User: The target is the bacterial phosphatase KdsC: MAIPHIITDLGKRIQLLICDVDGVLTTGEIYLNNGDDEFKAFNVKDGLGIKLLMQNGIDVAVITARNSKVVARRMTELGVSHLYQGQQDKRLAYQELLTQLSLTSDHVAYVGDDLPDLAMMRESALGFAPADAVPLVRDQSDWALTACGGRGVVREIAHILLESQGKLDGIHAEYLNK
The starting design is a 67-residue minibinder: SLEEHIARVRSILGRPVTPAFRAMLERALAALEAGKAKEALQLYKQYGIDHPNMPPGDRANYRELMS

Backbone model:
């Protein structure tokens, strides 16, 4: 994958990836019944992408407007400890997270698919959008991904960031030499 | 590197480009020299959105800019 020099330059200093859930980790579809059940489908390729990032010095956090037990379960399963649910104004969670981690936005990548994500995408060093993000969000992103929401978005970001930091070849070599 | 990208922008500025493309590159170069690479990238992206039918010479230079 050929990554432009300006993207790899911005990617070199990323220490945190912040993800939305719906339309990023999922397709944006929410399956509900007439009771209290909610179902979401997560992509397993994103799961490994998240683990590879965290194993290689790039932390992962999730900020979502909804409250969902299945999201909490998935993040626990992946070892993602920075989870902010029920965020009516995502900017507050964003600022709190950066303060907690002693980071500035210059070390942050943010991926979002809809209008509530714009402020953080624009403030962060790298704003990513899935291929099927809302048109304004895609246009205002720093890099529009080829993957659609729920279809390997975070895996693609992991490739970009790890390649930008010169880590991807070593990761691949480990797997090839098993 | 960022320095390699800045050199690329300066190289393209030395070529025959349209006035609109040149103006965008000059703004982007100022941003890059001020350490604001993200601003430069956003100028490139907005230019591509605003000029979907740019002349072939500008298109070739734009592809090089984004590579």
């Amino acid at each position: 994958m050929a990554i432009p020099h300006i993207i790899t330059d911005l990617g070199k200093r990323i220490q945190l990836l912040i993800c939305d859930v719906d339309g990023v980790l999922t397709t944006g579809e929410i399956y509900l019944n007439n009771g209290d059940d909610e179902f979401k489908a997560f992509n397993v390729k994103d799961g490994l992408g998240i683990k590879l990032l965290m194993q290689n010095g790039i932390d992962v956090a999730v900020i979502t407007a909804r409250n969902s037990k299945v999201v909490a379960r998935r993040m626990t399963e992946l070892g993602v400890s920075h989870l902010y649910q029920g965020q009516q104004d995502k900017r507050l969670a964003y600022q709190e997270l950066l303060t907690q981690l002693s980071l500035t936005s210059d070390h942050v990548a943010y991926v979002g698919d809809d209008l509530p994500d714009l402020a953080m995408m624009r403030e962060s060093a790298l704003g990513f959008a899935p291929a099927d993000a809302v048109p304004l969000v895609r246009d205002q992103s720093d890099w529009a991904l080829t993957a659609c929401g729920g279809r390997g978005v975070v895996r693609e970001i992991a490739h970009i960031l790890l390649e930008s930091q010169g880590k991807l070849d070593g990761i691949h070599a480990e797997y090839l030499n098993k | 590197s960022l320095e390699e990208h800045i050199a690329r922008v300066r190289s393209i500025l030395g070529r025959p480009v349209t006035p609109a493309f040149r103006a965008m590159l000059e703004r982007a170069l100022a941003a890059l020299e001020a350490g604001k690479a993200k601003e430069a990238l956003q100028l490139y992206k907005q230019y591509g959105i605003d000029h979907p039918n740019m002349p072939p010479g500008d298109r070739a230079n734009y592809r090089e800019l984004m590579s």
Where do they meet?

Reply: The binder's third helix lies against target residues 138 to 142, with its Lys38 also reaching target Met121, Arg122 and Ser124. Its first and third helices touch target Ile6, Asp9 and Leu10. All structures and outcomes here are computed from predicted complexes, not measured.

User: Does the binder mutant H5F, R8K, L41M, S67K favour binding or disfavour it?

Reply: It strongly disfavours it, by prediction, leaving no reliable pose. Binder His5 and Leu41 normally rest on target Ile6, Leu41 also on Asp142, while Arg8 and Ser67 are peripheral. Disturbed packing is plausible, but no edit is isolated.

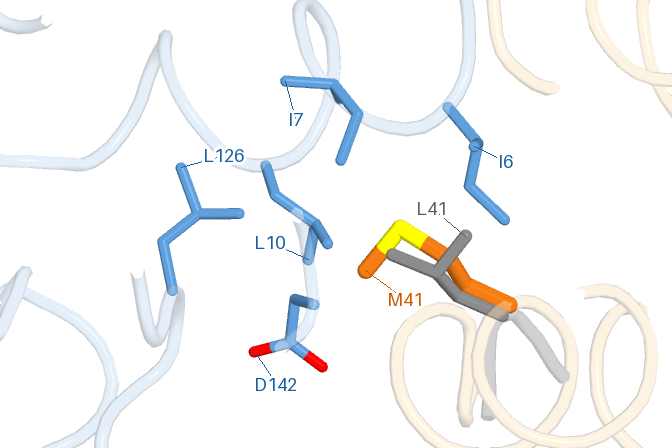
L41M near target Ile6 and Asp142, with the old side chain gray, the new one orange and target residues blue. Each close-up shows one of several predicted models, with close polar atoms joined by dashes; the text follows the consensus of the predictions, so the two can differ.

User: How's binding affected by E4D with K38F?

Reply: Very negatively in the model, with no dependable pose. Binder Glu4 hardly reaches the target, but Lys38 forms a salt bridge with target Asp142 and hydrogen-bonds to the Met121 and Ser124 backbone. Phenylalanine can do neither.

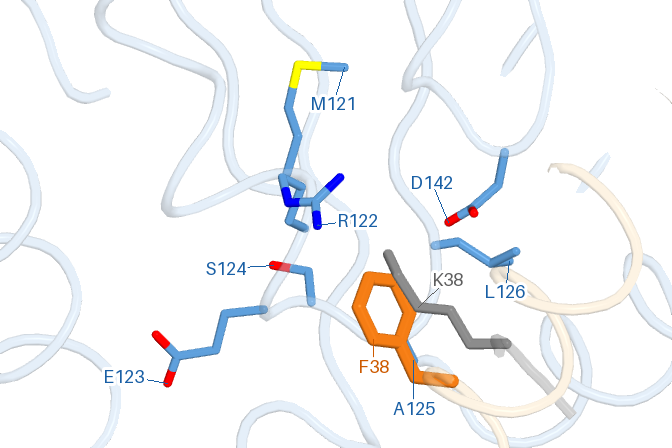
K38F beside target Met121, Ser124 and Asp142.

User: Claim: the L2V, Q42R mutant and the current lead bind about equally. True or false?

Reply: True, as predicted, so the lead stays. Binder Val2 trades packing on target Asp9 for a backbone hydrogen bond to it. Arg42 gives up glutamine's hydrogen bonds to target Ser141 and Asp142. Either those are dispensable or the edits offset each other.

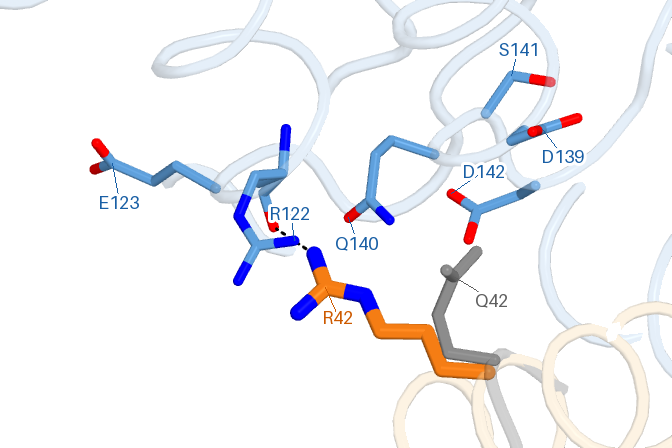
Q42R beside target Ser141 and Asp142.

User: Does E4H with K38Y disrupt association with the target?

Reply: Yes, predicted association is severely disrupted, and the pose becomes uncertain. Binder position 4 is marginal, so 38 is the likelier cause. Tyrosine can donate a hydrogen bond but offers target Asp142 no positive charge.

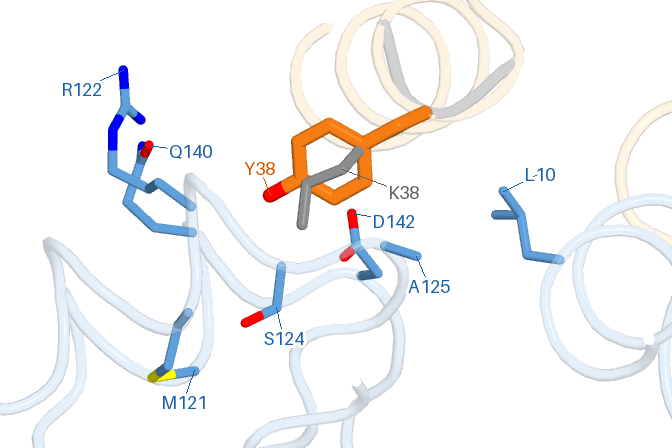
K38Y laid onto the earlier design's pose, near target Ser124 and Asp142.

User: Does K38P with A40S favour binding or disfavour it?

Reply: It heavily disfavours computed binding, and no convincing pose remains. Binder Ala40 only grazes target Ile6, whereas proline at 38 removes the lysine's polar contacts and may strain the helix.

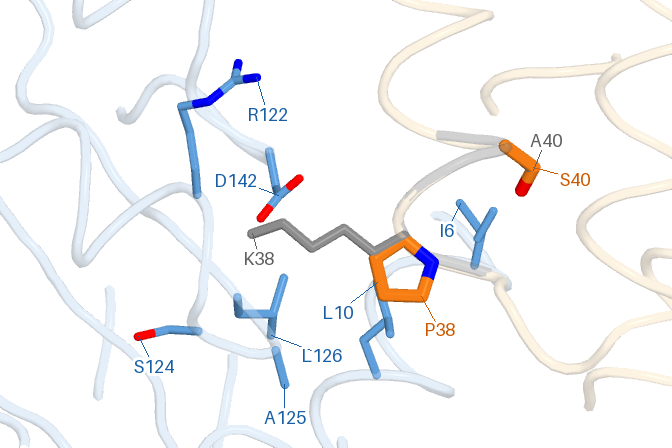
K38P and A40S laid onto the earlier design's pose, near target Ile6 and Asp142.

User: What do E4N and K45E do to binding?

Reply: They greatly weaken it in the prediction, which finds no trustworthy pose. Binder Lys45 hydrogen-bonds to the target's Arg138 and Ser141 backbone. Glutamate cannot donate those bonds and would put negative charge near target Asp142, which probably outweighs the peripheral edit at 4.

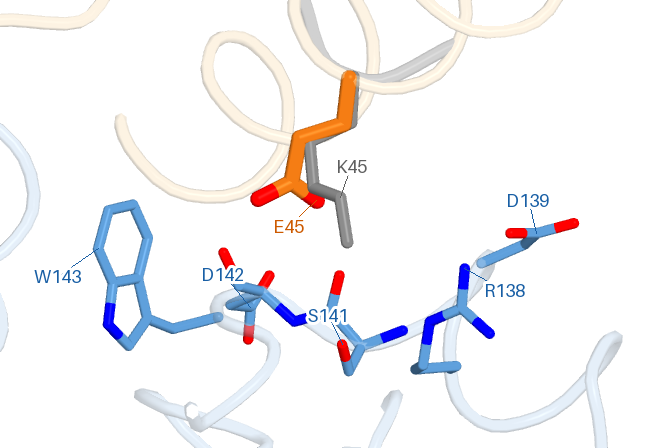
K45E laid onto the earlier design's pose, near target Arg138, Ser141 and Asp142.

User: Claim: the K38G, L41Y, K45L, M66V mutant binds about as well as the current lead. True or false?

Reply: False; it is predicted to bind far worse, without a settled pose. Both binder lysines flanking target Asp142 disappear, and a bulkier tyrosine replaces the leucine between them. Any of these could matter more than the lightly touching Met66.

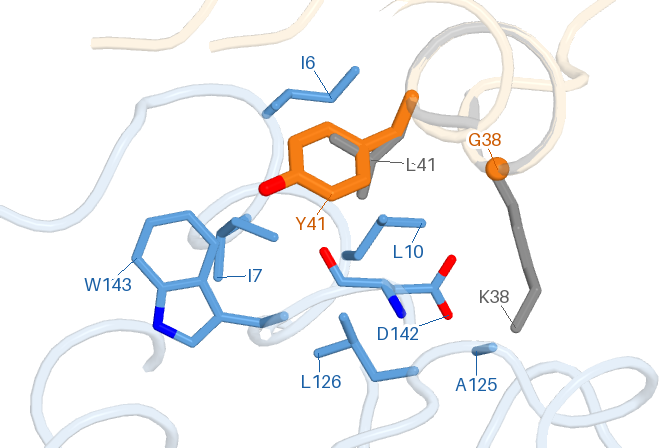
K38G and L41Y laid onto the earlier design's pose, near target Ile6 and Asp142.

User: Does H5G with A37M disrupt association?

Reply: No, predicted association is promoted, and this becomes the current lead. Binder Ala37 touches only target Leu10, while methionine spans Ile6, Asp9 and Leu10, plausibly filling out a largely hydrophobic patch. Binder Gly5 loses contact with Ile6, and Leu2 leaves Asp9. Meanwhile the backbones of binder Ser1 and Ser67 gain hydrogen bonds to target Asp9 and His5, respectively.

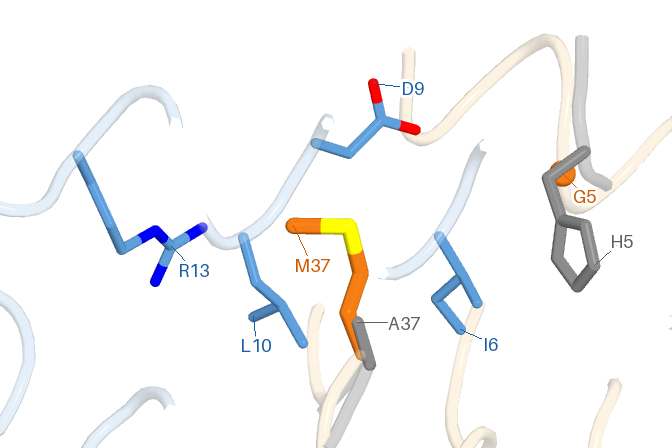
A37M and H5G near target Ile6, Asp9 and Leu10.

User: Do M37E, K38I, K45P and M66L together favour binding or disfavour it?

Reply: They sharply disfavour it in the model, which cannot place the binder reliably. Binder Glu37 would bring charge to target Leu10 and Asp9, both lysines' hydrogen bonds go, and proline lands mid-helix. The causes can't be separated.

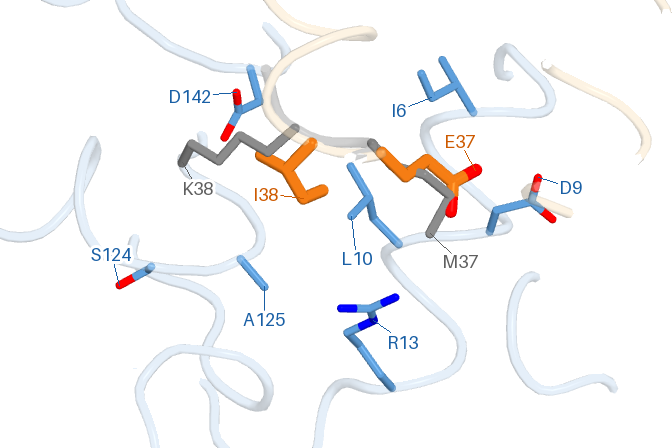
K38I and M37E laid onto the earlier design's pose, near target Leu10 and Asp142.

User: How's binding affected by S1N, K38R, A40G and K45Q?

Reply: Very negatively, by prediction, with the pose in doubt. Binder Arg38 keeps the charge, but its broader tip may not fit lysine's place among the target's backbone carbonyls. Gln45 also loses a charge and Gly40 may loosen the helix, so arginine isn't necessarily responsible.

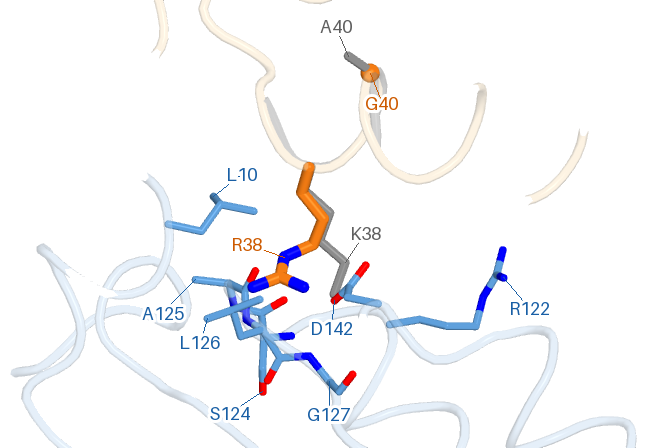
K38R and A40G laid onto the earlier design's pose, near target Ser124 and Asp142.

User: Claim: the K45R, D50E mutant and the current lead bind about equally. True or false?

Reply: False; the mutant is predicted to bind better and becomes the lead. Binder Arg45 keeps the hydrogen bonds to target Arg138 and Ser141, dropping contacts with Asp139 and Asp142. Binder Gln42 and Gln46 gain bonds to the target's Gln140 and Asp139 backbone, though Met37 leaves Ile6. Position 50 makes no steady contact either way, so arginine may be reseating the helix.

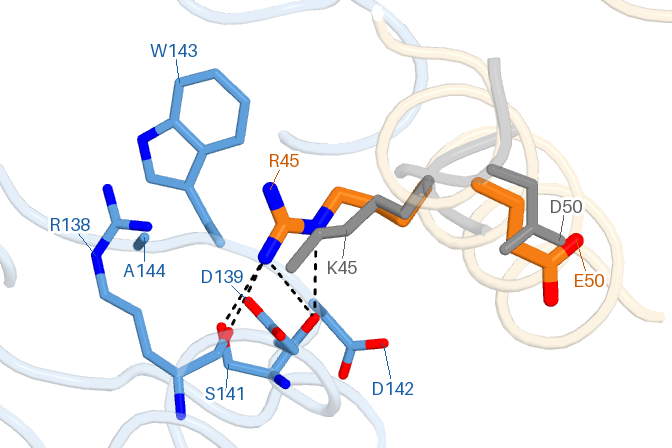
K45R and D50E near target Arg138, Asp139 and Ser141.

User: Does I49A with M66A disrupt association?

Reply: Yes, badly in the model, and no credible pose survives. Binder Ile49 lies against target Asp139, and Met66 skims Pro4 and Trp143. Alanines probably leave gaps there or weaken the binder's own packing.

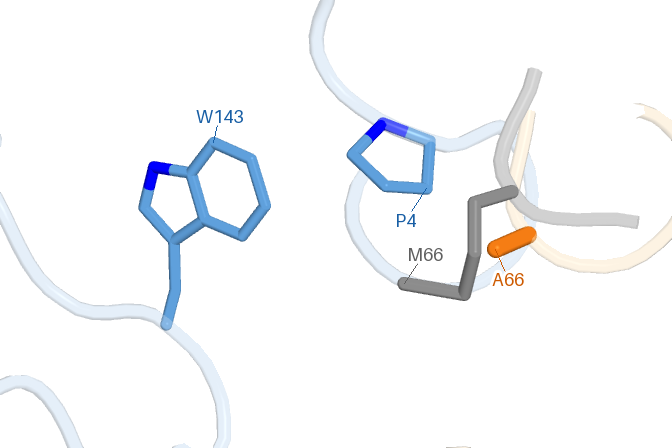
M66A near target Pro4 and Trp143.

User: Does Q46D with S67Q favour binding or disfavour it?

Reply: It strongly disfavours predicted binding. Binder Gln67 keeps its backbone bonds to target His5, but Asp46 loses the hydrogen bond to the target's Asp139 backbone, and binder Gln42 loses its bonds to the Gln140 and Ser141 backbone. A short, acidic side chain seems ill suited to this acidic stretch.

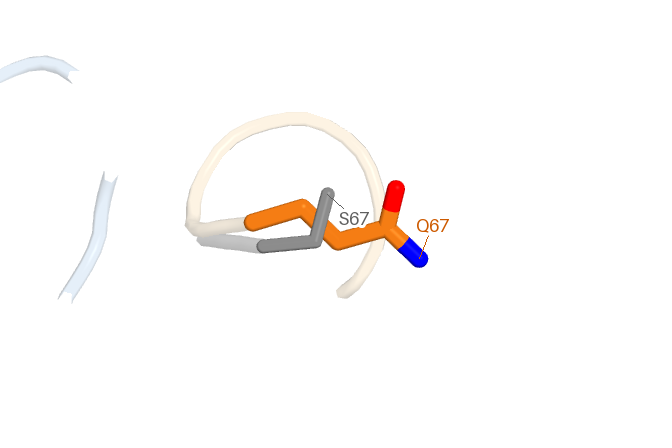
S67Q, with no target residue close enough to be drawn.

User: How does binding respond to S1Q with Y44Q?

Reply: Negatively, according to the prediction. Binder position 1 keeps its backbone bond to target Asp9, but Gln44 only brushes target Ile6, where tyrosine sits snugly. Losing the ring may be the cost, despite a new bond from binder Gln46 to target Gln140.

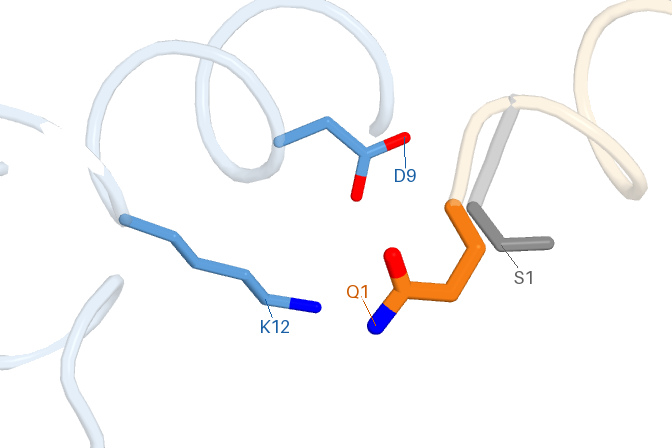
S1Q near target Asp9 and Lys12.

User: Claim: the S1K, K38I, Q42Y, I49Y mutant matches the current lead in binding. True or false?

Reply: False; its modelled binding is far worse, with no reliable pose. Binder Ile38 cannot form the salt bridge to target Asp142, and tyrosines at 42 and 49 might crowd target residues 139 to 142. No single edit can be blamed.

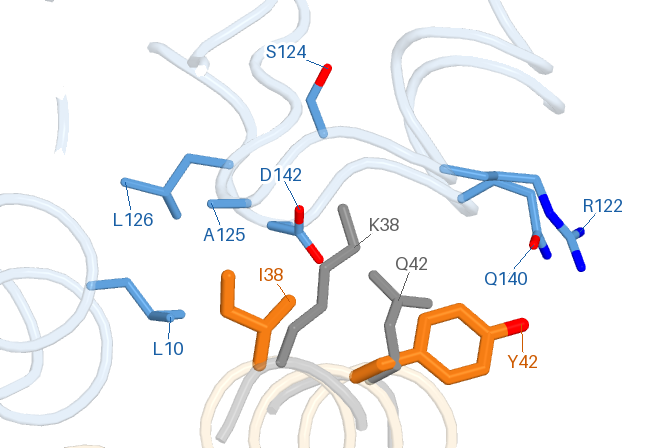
K38I and Q42Y laid onto the earlier design's pose, near target Gln140 and Asp142.

User: Does A40R with R45L disrupt association?

Reply: Yes, predicted association suffers greatly. Binder Arg40 gains packing on target Ile6, but Leu45 merely leans on Asp142, without arginine's hydrogen bonds to Arg138 and Ser141. Neighbouring binder residues 38, 41 and 42 also shed contacts. Hydrophobic packing appears a poor substitute for a donor at 45.

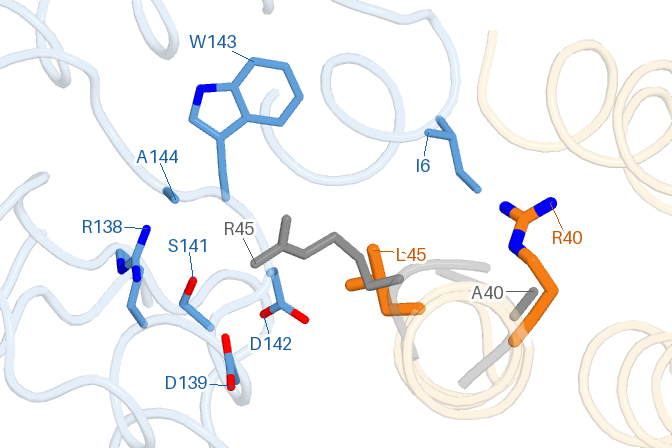
R45L and A40R near target Ile6, Arg138 and Asp142.

User: Do G5H, Y44F, G48A and S67A favour binding or disfavour it?

Reply: They favour it in the prediction, giving a new lead. The restored binder His5 packs against the target's His5 and Ile6 and hydrogen-bonds to Asp9. Binder Phe44 only grazes Ile6, so close contact there seems optional. Ala48 has no steady contact but may stabilise the helix, and Ala67 keeps its backbone bonds. Binder Met37 and Met66 settle onto target Ile6 and Pro4, while Arg45 loses its bond to the Ser141 side chain. The credit can't be divided.

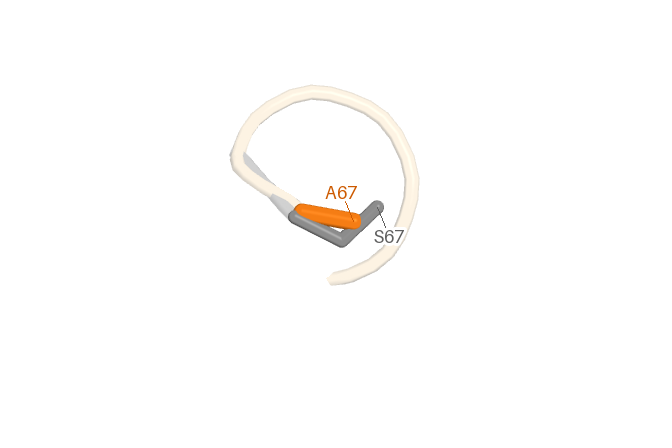
S67A, with no target residue close enough to be drawn.

User: How's binding affected by K38N with Q46N?

Reply: Very negatively in the model, and the pose is no longer dependable. Both binder side chains shorten. Neutral Asn38 loses the salt bridge to target Asp142 and probably cannot reach the Met121, Arg122 and Ser124 backbone, while Asn46 may fall short of Asp139 and Gln140.

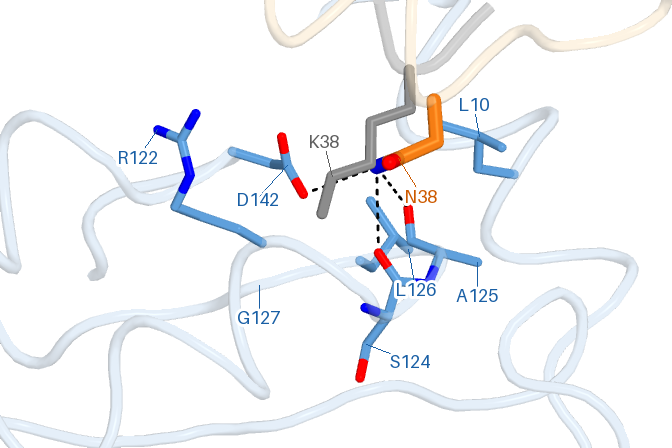
K38N near target Arg122, Ser124 and Asp142.

User: Which design comes out best overall?

Reply: The one carrying A37M, Y44F, K45R, G48A, D50E and S67A, with binder His5 restored. It has a confidently modelled interface and is predicted to bind far better than the start.

Its sequence is: SLEEHIARVRSILGRPVTPAFRAMLERALAALEAGKMKEALQLFRQYAIEHPNMPPGDRANYRELMA

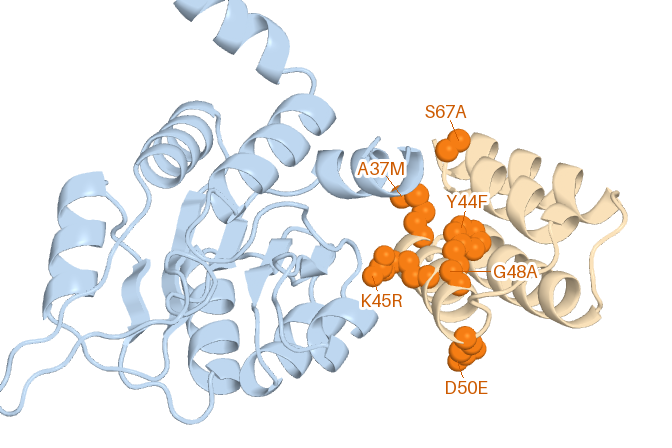
The final complex, with the target pale blue, the binder pale orange and side chains that differ from the start as orange spheres.

User: What does this target want from a binder?

Reply: The predictions favour a helix presenting long hydrogen-bond donors to the target's backbone carbonyls around Asp142. Binder Lys38 looks central: every mutant replacing it loses a reliable pose, though each carries other edits too. Position 45 suits arginine or lysine, and glutamines at 42 and 46 extend the network, with 42 possibly more tolerant.

The predictions also favour binder Met37 and Leu41 over the target's Ile6, Ile7 and Leu10 patch, with binder His5 beside Asp9. They support keeping bulk at 49 and 66 and perhaps an aromatic ring at 44. The binder's ends bond through their backbone, so side chains there seem less important. They argue against acidic residues at 45 or 46, against shortening the donors or making them hydrophobic, and against proline in the contact helix.